Scientist: This site on a PBS lyase HEAT-like repeat protein from unclassified Methanoregulaceae mixes exposed hydrophobic side chains with charged ones. How does a binder cover the first kind while accommodating the second?

The target is: MMTGHLLGVAEKTSPDIVQSITELGKKGQPAVDFLLLALNDGDKRVRIAAAHALGKIGDSRSVEPLISMLQDRDRDIRFISASALGMIGDPRAIEPLARACIDENCFVRITAKEALTRLSSPVENNSLRFF

The starting 90-residue minibinder is: SEIQEKVARFYMRIEKSLDPNLHTPLDFLELEDKVEKDPSKESSLKQVRKFARKLDKRKKKNMTPEEQHRYNVIKKAIEELLNEIEKLPD

Predicted complex (target, then binder):
Amino acid sequence: MMTGHLLGVAEKTSPDIVQSITELGKKGQPAVDFLLLALNDGDKRVRIAAAHALGKIGDSRSVEPLISMLQDRDRDIRFISASALGMIGDPRAIEPLARACIDENCFVRITAKEALTRLSSPVENNSLRFF
Amino acid sequence: SEIQEKVARFYMRIEKSLDPNLHTPLDFLELEDKVEKDPSKESSLKQVRKFARKLDKRKKKNMTPEEQHRYNVIKKAIEELLNEIEKLPD
């Protein structure tokens, strides 16, 4: 269920709550507490957008919640959490990502492997190429 | 499959460049779903080209240098992905 009221900013001026979460994520650190709450939204699209935004921000507060999402029943949630953990680069994700490398879903396995490679490589951990 | 592997690696290249004016992760998940259901070379090329057209339709008229850079990163990655798939036997 989409809960546009959770965000507040999109209720009357934008019908696309996912776009609103993405825009909020561009604010960086100030958005983290709200995005962490959005990880528990009833709408899968909201959860995906929040996980992606947290990955881009890279705040360590998101690491444990994203690790929990690697065990979600929905493969899209497992996929996006593996991607986000790879973006953050926190070593706490190494063992959880290693377990995700044998996920039943091909995209989750590949994404977890690539994320794990990033966390195991010093060059990848210091990348600023997205600026 | 090799195609699925290339598509996943493609996402990992562009994930930080995504923004609401170009693409969202949901657009990629649609591509992922279609490729998973039909991983043939011809179908996968069609789906990647569809993803590319969404990028072009959302391009802003007056992009900042940073927005232009993110657009260029994604365009280059799409071109490389198309070339990689095209080289596969089928």

Colleague: We can compare each variant with the best design so far, carrying substitutions forward only when the variant improves on it. All structures and binding outcomes here are computed predictions rather than measurements.

Scientist: Take the binder's arginine 9 to isoleucine, glutamate 15 to arginine, leucine 26 to alanine and glutamate 36 to leucine. Tighter, looser or the same?

Colleague: Far looser, by prediction, with no reliable binding arrangement. Binder Arg9, Glu15 and Glu36 give up salt bridges to target Glu114, Arg118 and Arg75, respectively. The new Arg15 may also repel target Arg118, but no single substitution can be blamed.

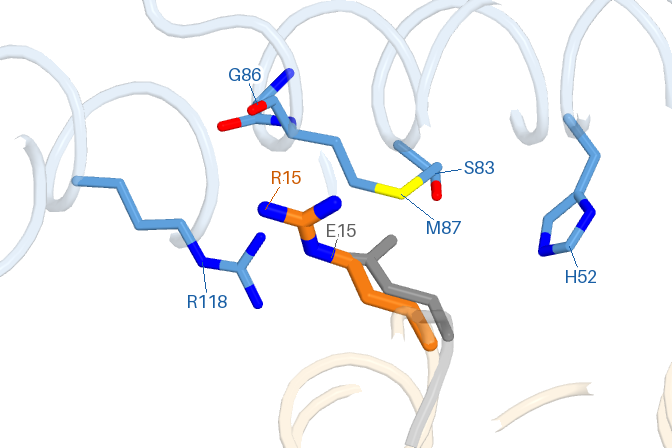
Glutamate 15 to arginine, overlaid on the earlier pose near target His52 and Arg118, with the old side chain gray, the new orange and target residues blue. In every panel, a dashed line is a polar contact in that particular model; the description keeps to bonds found in a majority of the models.

Scientist: Is the effect of arginine 9 to aspartate with methionine 12 to isoleucine positive, negative or null?

Colleague: Negative for predicted affinity. In the binder's first helix, Asp9 faces target Glu114 with a like charge instead of a salt bridge. Ile12 touches that glutamate but loses methionine's reach to target Ser83, Ala115 and Arg118.

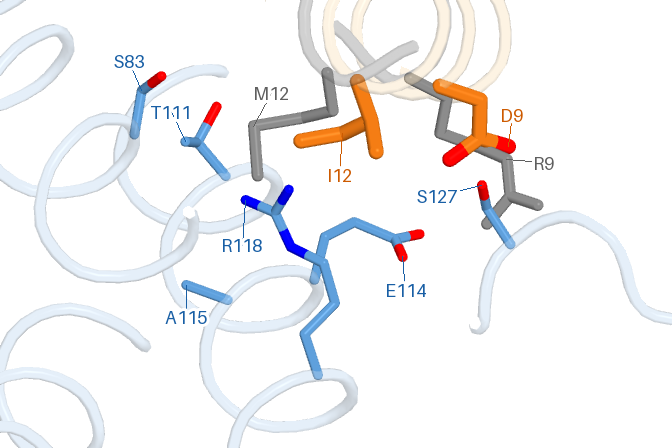
Arginine 9 to aspartate and methionine 12 to isoleucine, near target Glu114 and Arg118.

Scientist: How do glutamate 15 to lysine, phenylalanine 28 to tyrosine, leucine 29 to tyrosine and aspartate 33 to asparagine affect binding strength?

Colleague: Predicted strength drops sharply, and the binder cannot be placed with confidence. Removing acidic partners for target Arg118 and Arg75 may contribute, as may altered packing around target Phe79.

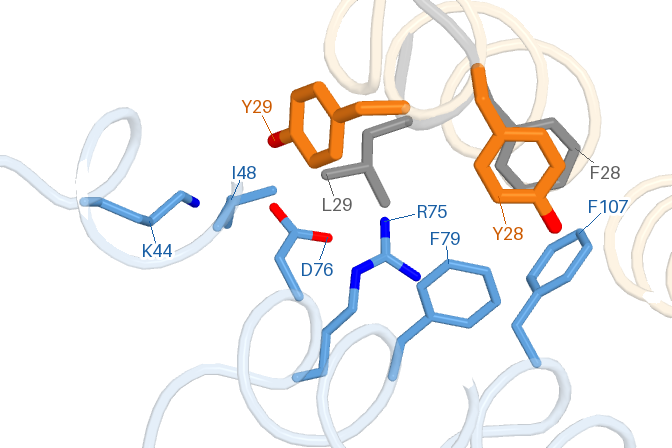
Phenylalanine 28 and leucine 29 to tyrosine, overlaid on the earlier pose near target Ile48 and Phe79.

Scientist: Verdict on glutamate 32 to aspartate?

Colleague: Detrimental, in the prediction. This second-helix residue still pairs with target Arg75, touches Phe107 and lies near the like charge of Asp76, so its own contacts don't explain the decline. Elsewhere, binder Pro20 loses contact with target Gln19.

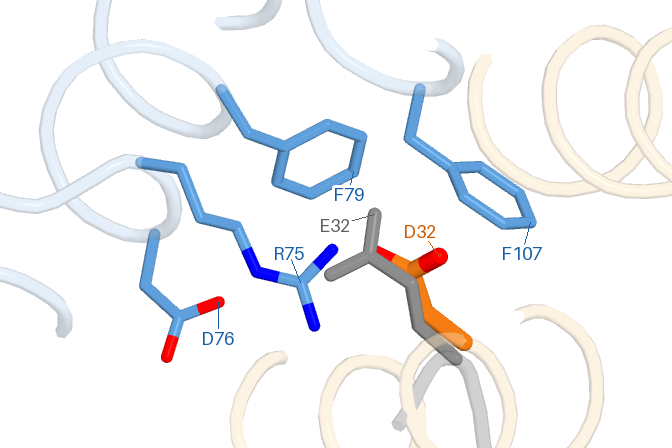
Glutamate 32 to aspartate, near target Arg75, Asp76 and Phe107.

Scientist: Do serine 1 to arginine, glutamine 4 to phenylalanine, lysine 16 to glutamate and proline 25 to phenylalanine tighten binding, loosen it or neither?

Colleague: They are predicted to loosen it greatly, leaving no dependable complex. Binder Pro25 sits against target Ile48, His52 and Ile80, where a large ring might not fit, though that is conjecture.

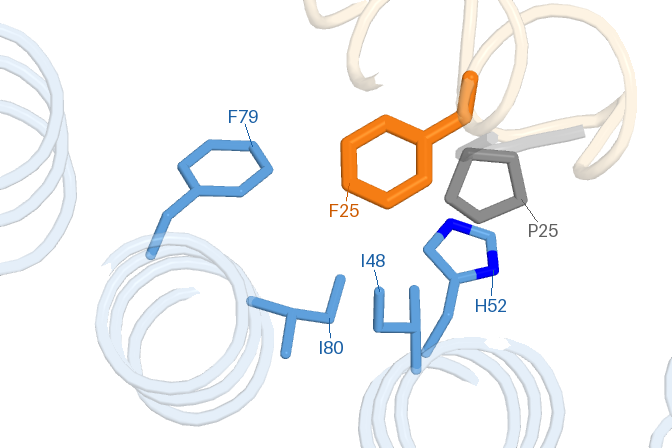
Proline 25 to phenylalanine, near target Ile48, His52 and Ile80.

Scientist: Phenylalanine 28 to leucine with glutamate 32 to methionine: positive, negative or null?

Colleague: About null for computed affinity, so neither is kept. Binder Leu28 loses contact with target Phe79, while Met32 gains it and surrenders the salt bridge to target Arg75. Gains and losses may cancel.

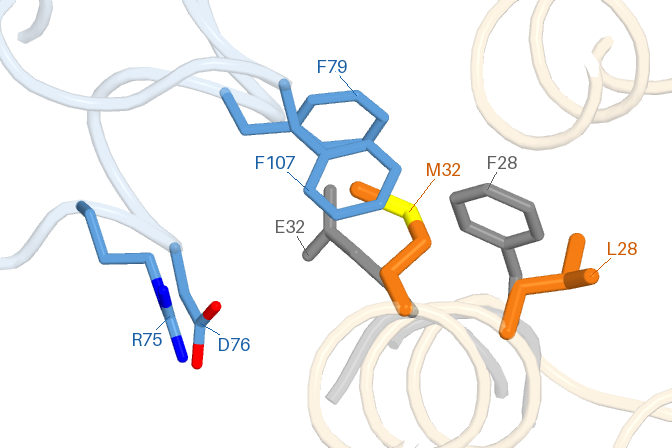
Phenylalanine 28 to leucine and glutamate 32 to methionine, near target Arg75 and Phe79.

Scientist: What is the impact of glutamine 4 to methionine?

Colleague: Predicted binding strength increases, making this the best design so far. Both side chains rest against target Cys106 and Phe107, so the contacts offer no clear reason.

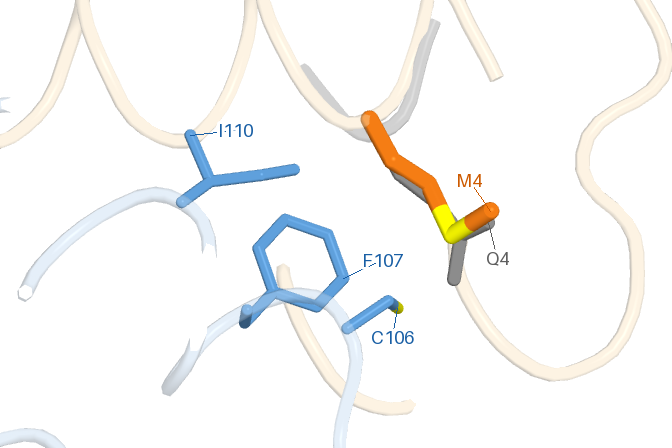
Glutamine 4 to methionine, near target Cys106 and Phe107.

Scientist: Your verdict on methionine 4 to glutamate with glutamate 32 to methionine?

Colleague: Beneficial, as modelled, and both carry forward. Binder Glu4 keeps the same neighbors. Met32 lies against target Arg75, Phe79 and Phe107, giving up a salt bridge but removing a negative charge beside target Asp76. That trade may suit this aromatic patch, although neither substitution is isolated.

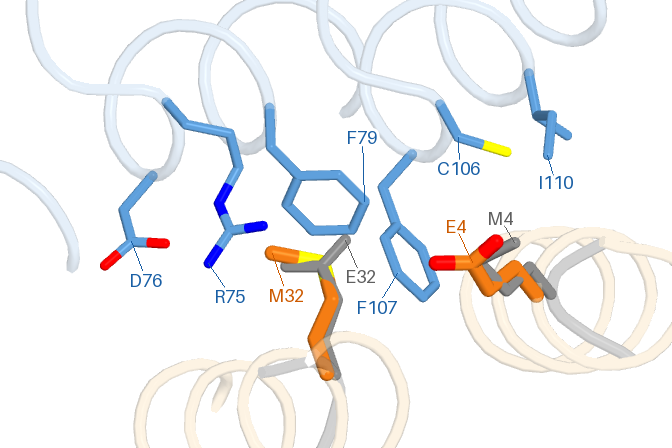
Methionine 4 to glutamate and glutamate 32 to methionine, near target Asp76, Phe79 and Phe107.

Scientist: Tighter, looser or the same with glutamate 4 to tyrosine, glutamate 5 to alanine, leucine 26 to valine and leucine 29 to tyrosine?

Colleague: Much looser, by prediction. Binder positions 4 and 5 keep their partners, Val26 no longer reaches target Ile48, and Tyr29 adds target Ile80. Binder Ala8 and Tyr11 also lose contacts, suggesting a disturbed fit across both helices.

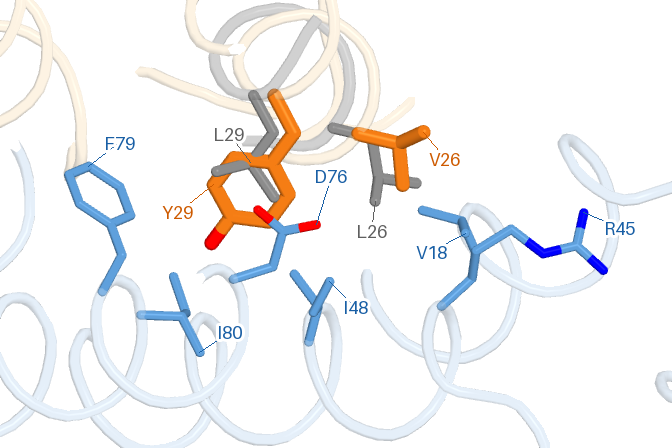
Leucine 26 to valine and leucine 29 to tyrosine, near target Ile48 and Ile80.

Scientist: What effect do leucine 18 to tryptophan and proline 25 to leucine have on affinity?

Colleague: A negative one, as computed. In the binder's loop, Leu18 touches target His52 and makes a backbone hydrogen bond with target Lys56, whereas tryptophan only grazes that lysine. Leu25 gains target Ile48 and Ile80, apparently without compensating.

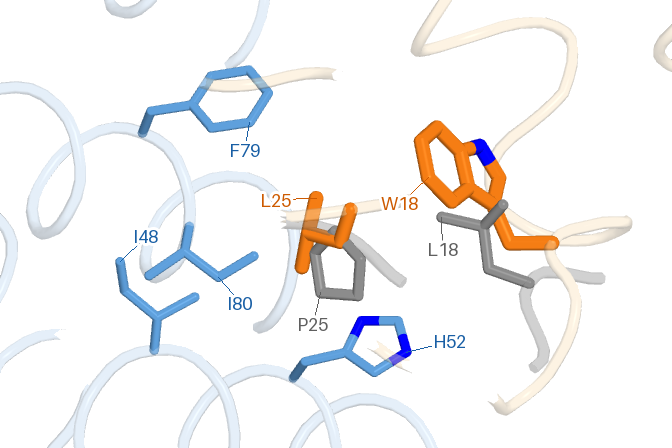
Leucine 18 to tryptophan and proline 25 to leucine, near target Ile48 and His52.

Scientist: How does tyrosine 11 to glutamine change binding strength?

Colleague: It is expected to decrease. Glutamine still touches target Phe79 and replaces packing against target Ser83 with a hydrogen bond. I infer that nonpolar surface beside that ring matters more than the added bond.

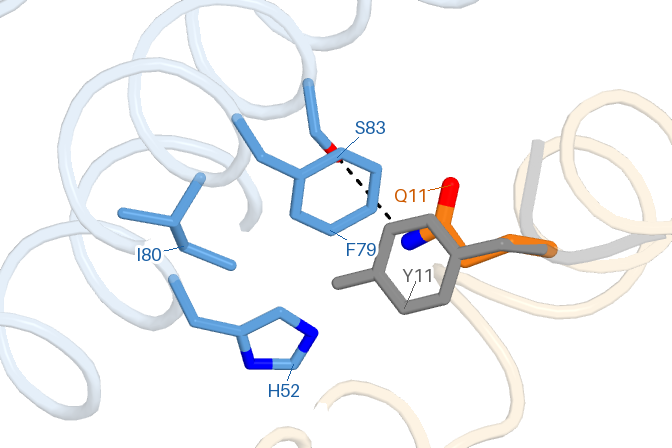
Tyrosine 11 to glutamine, near target Phe79 and Ser83.

Scientist: Verdict on methionine 32 to valine with glutamate 36 to tryptophan?

Colleague: Strongly detrimental, in the prediction. The shorter Val32 keeps target Phe107 but loses Arg75 and Phe79. Binder Trp36 only brushes the surface, forfeiting glutamate's salt bridge to target Arg75 and hydrogen bond to target Asn105.

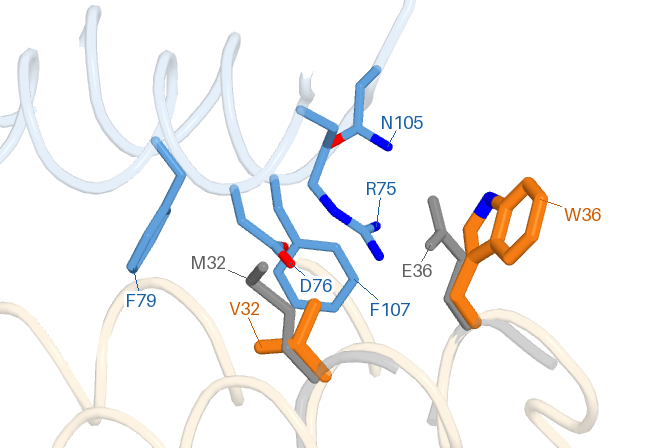
Methionine 32 to valine and glutamate 36 to tryptophan, near target Arg75, Asn105 and Phe107.

Scientist: Consider glutamate 4 to phenylalanine, glutamate 5 to asparagine, aspartate 33 to glutamate and glutamate 36 to asparagine. Tighter, looser or unchanged?

Colleague: Predicted binding is far looser, with the geometry too uncertain to read. Binder Asp33 and Glu36 both pair with target Arg75, so disturbing that arrangement is one plausible cause.

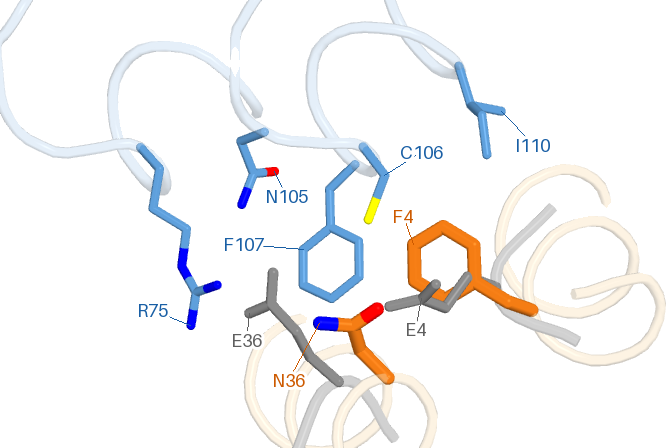
Glutamate 4 to phenylalanine and glutamate 36 to asparagine, near target Arg75 and Phe107.

Scientist: Positive, negative or null for tyrosine 11 to leucine, methionine 12 to phenylalanine, glutamate 15 to alanine and lysine 16 to glutamate?

Colleague: Positive for predicted affinity, and all four are kept. Leu11 keeps nonpolar contact with target Phe79, while Phe12 covers target Gly86, Glu114, Ala115 and Arg118. Ala15 sheds glutamate's polar bonds but still touches target Met87, and Glu16 takes over the salt bridge to target Arg118. The new packing and relocated charge may work together.

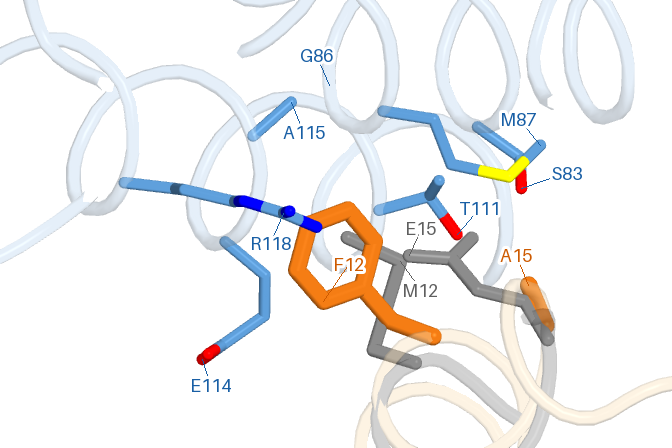
Methionine 12 to phenylalanine and glutamate 15 to alanine, near target Gly86, Met87 and Arg118.

Scientist: What impact do isoleucine 3 to valine and asparagine 62 to lysine have?

Colleague: Modelled binding strength is essentially unaffected, and neither is retained. Neither binder position has a persistent target contact before or after, which probably explains it.

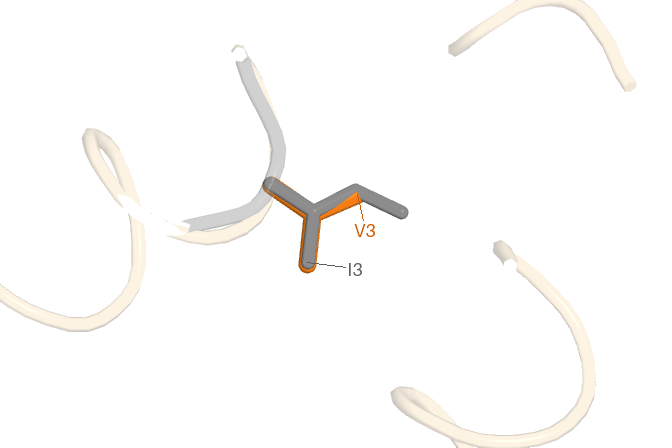
Isoleucine 3 to valine, with no target residue close enough to draw.

Scientist: Your verdict on arginine 9 to lysine with phenylalanine 12 to histidine?

Colleague: Highly detrimental, as predicted. Binder Lys9 still touches target Glu114. His12 gains a hydrogen bond to target Arg118 but loses target Gly86. A smaller, more polar ring may cover this patch poorly, though the lysine could contribute too.

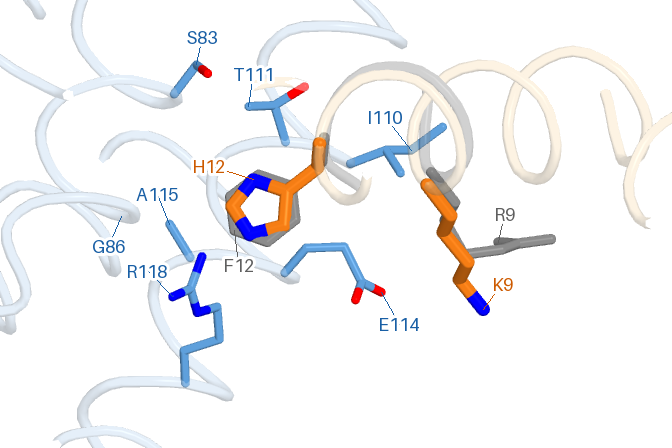
Arginine 9 to lysine and phenylalanine 12 to histidine, near target Gly86, Glu114 and Arg118.

Scientist: And arginine 9 to glutamate with leucine 11 to glutamate: tighter, looser or the same?

Colleague: Far looser is the prediction. Binder Glu9 probably repels target Glu114, and Glu11 puts charge against target Phe79, despite hydrogen bonding to target Ser83. Contacts also shift along the binder's loop, and its Glu16 loses a backbone hydrogen bond with target Lys56.

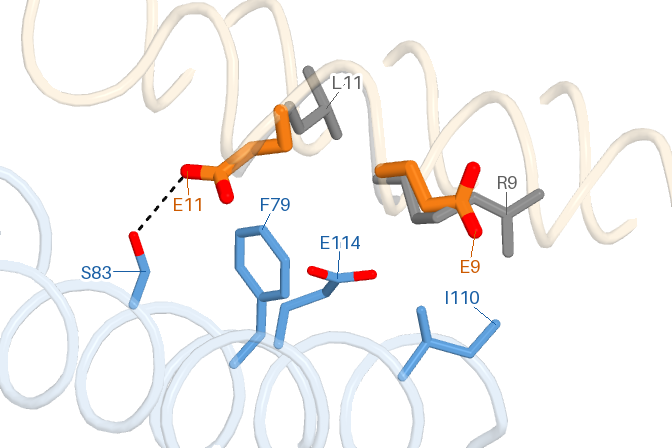
Arginine 9 and leucine 11 to glutamate, near target Phe79, Ser83 and Glu114.

Scientist: Which design is best overall?

Colleague: The one carrying Glu4, Leu11, Phe12, Ala15, Glu16 and Met32. It is predicted to bind far better than the start, with a confidently modelled interface.

Its sequence is: SEIEEKVARFLFRIAESLDPNLHTPLDFLELMDKVEKDPSKESSLKQVRKFARKLDKRKKKNMTPEEQHRYNVIKKAIEELLNEIEKLPD

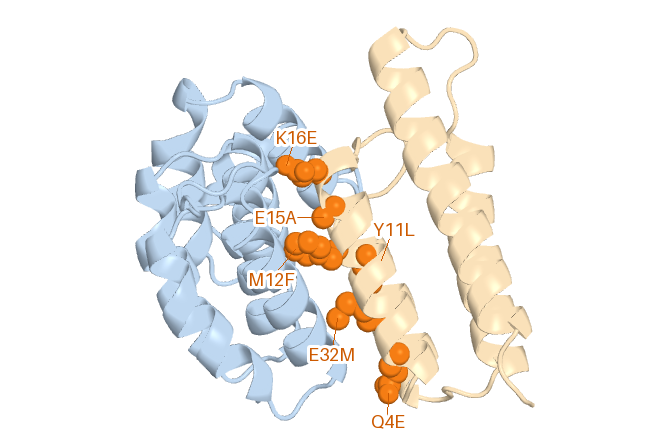
The whole final complex, with the target pale blue, the binder pale orange and side chains that differ from the start as orange spheres.

Scientist: So what does this target want from a binder?

Colleague: The predictions favor nonpolar packing flanked by well-placed acids, though most evidence comes from grouped substitutions. Binder Leu11, Phe28, Leu29 and the long Met32 cover target Phe79, with Met32 also reaching target Phe107. Binder Phe12 supplies a ring over target Gly86 and Ala115, while Leu18 and Pro25 meet target His52. Acids at binder positions 33 and 36 pair with target Arg75, and one at 16 pairs with target Arg118, while alanine suffices at 15.

On the binder, the predictions favor keeping Arg9 and avoiding acids there, along with positive charge at 15, polar replacements for leucine at 11, shortened side chains at 26 or 32, and bulky rings at 18, 25, 29 or 36. An added hydrogen bond does not appear to repay the loss of good hydrophobic packing.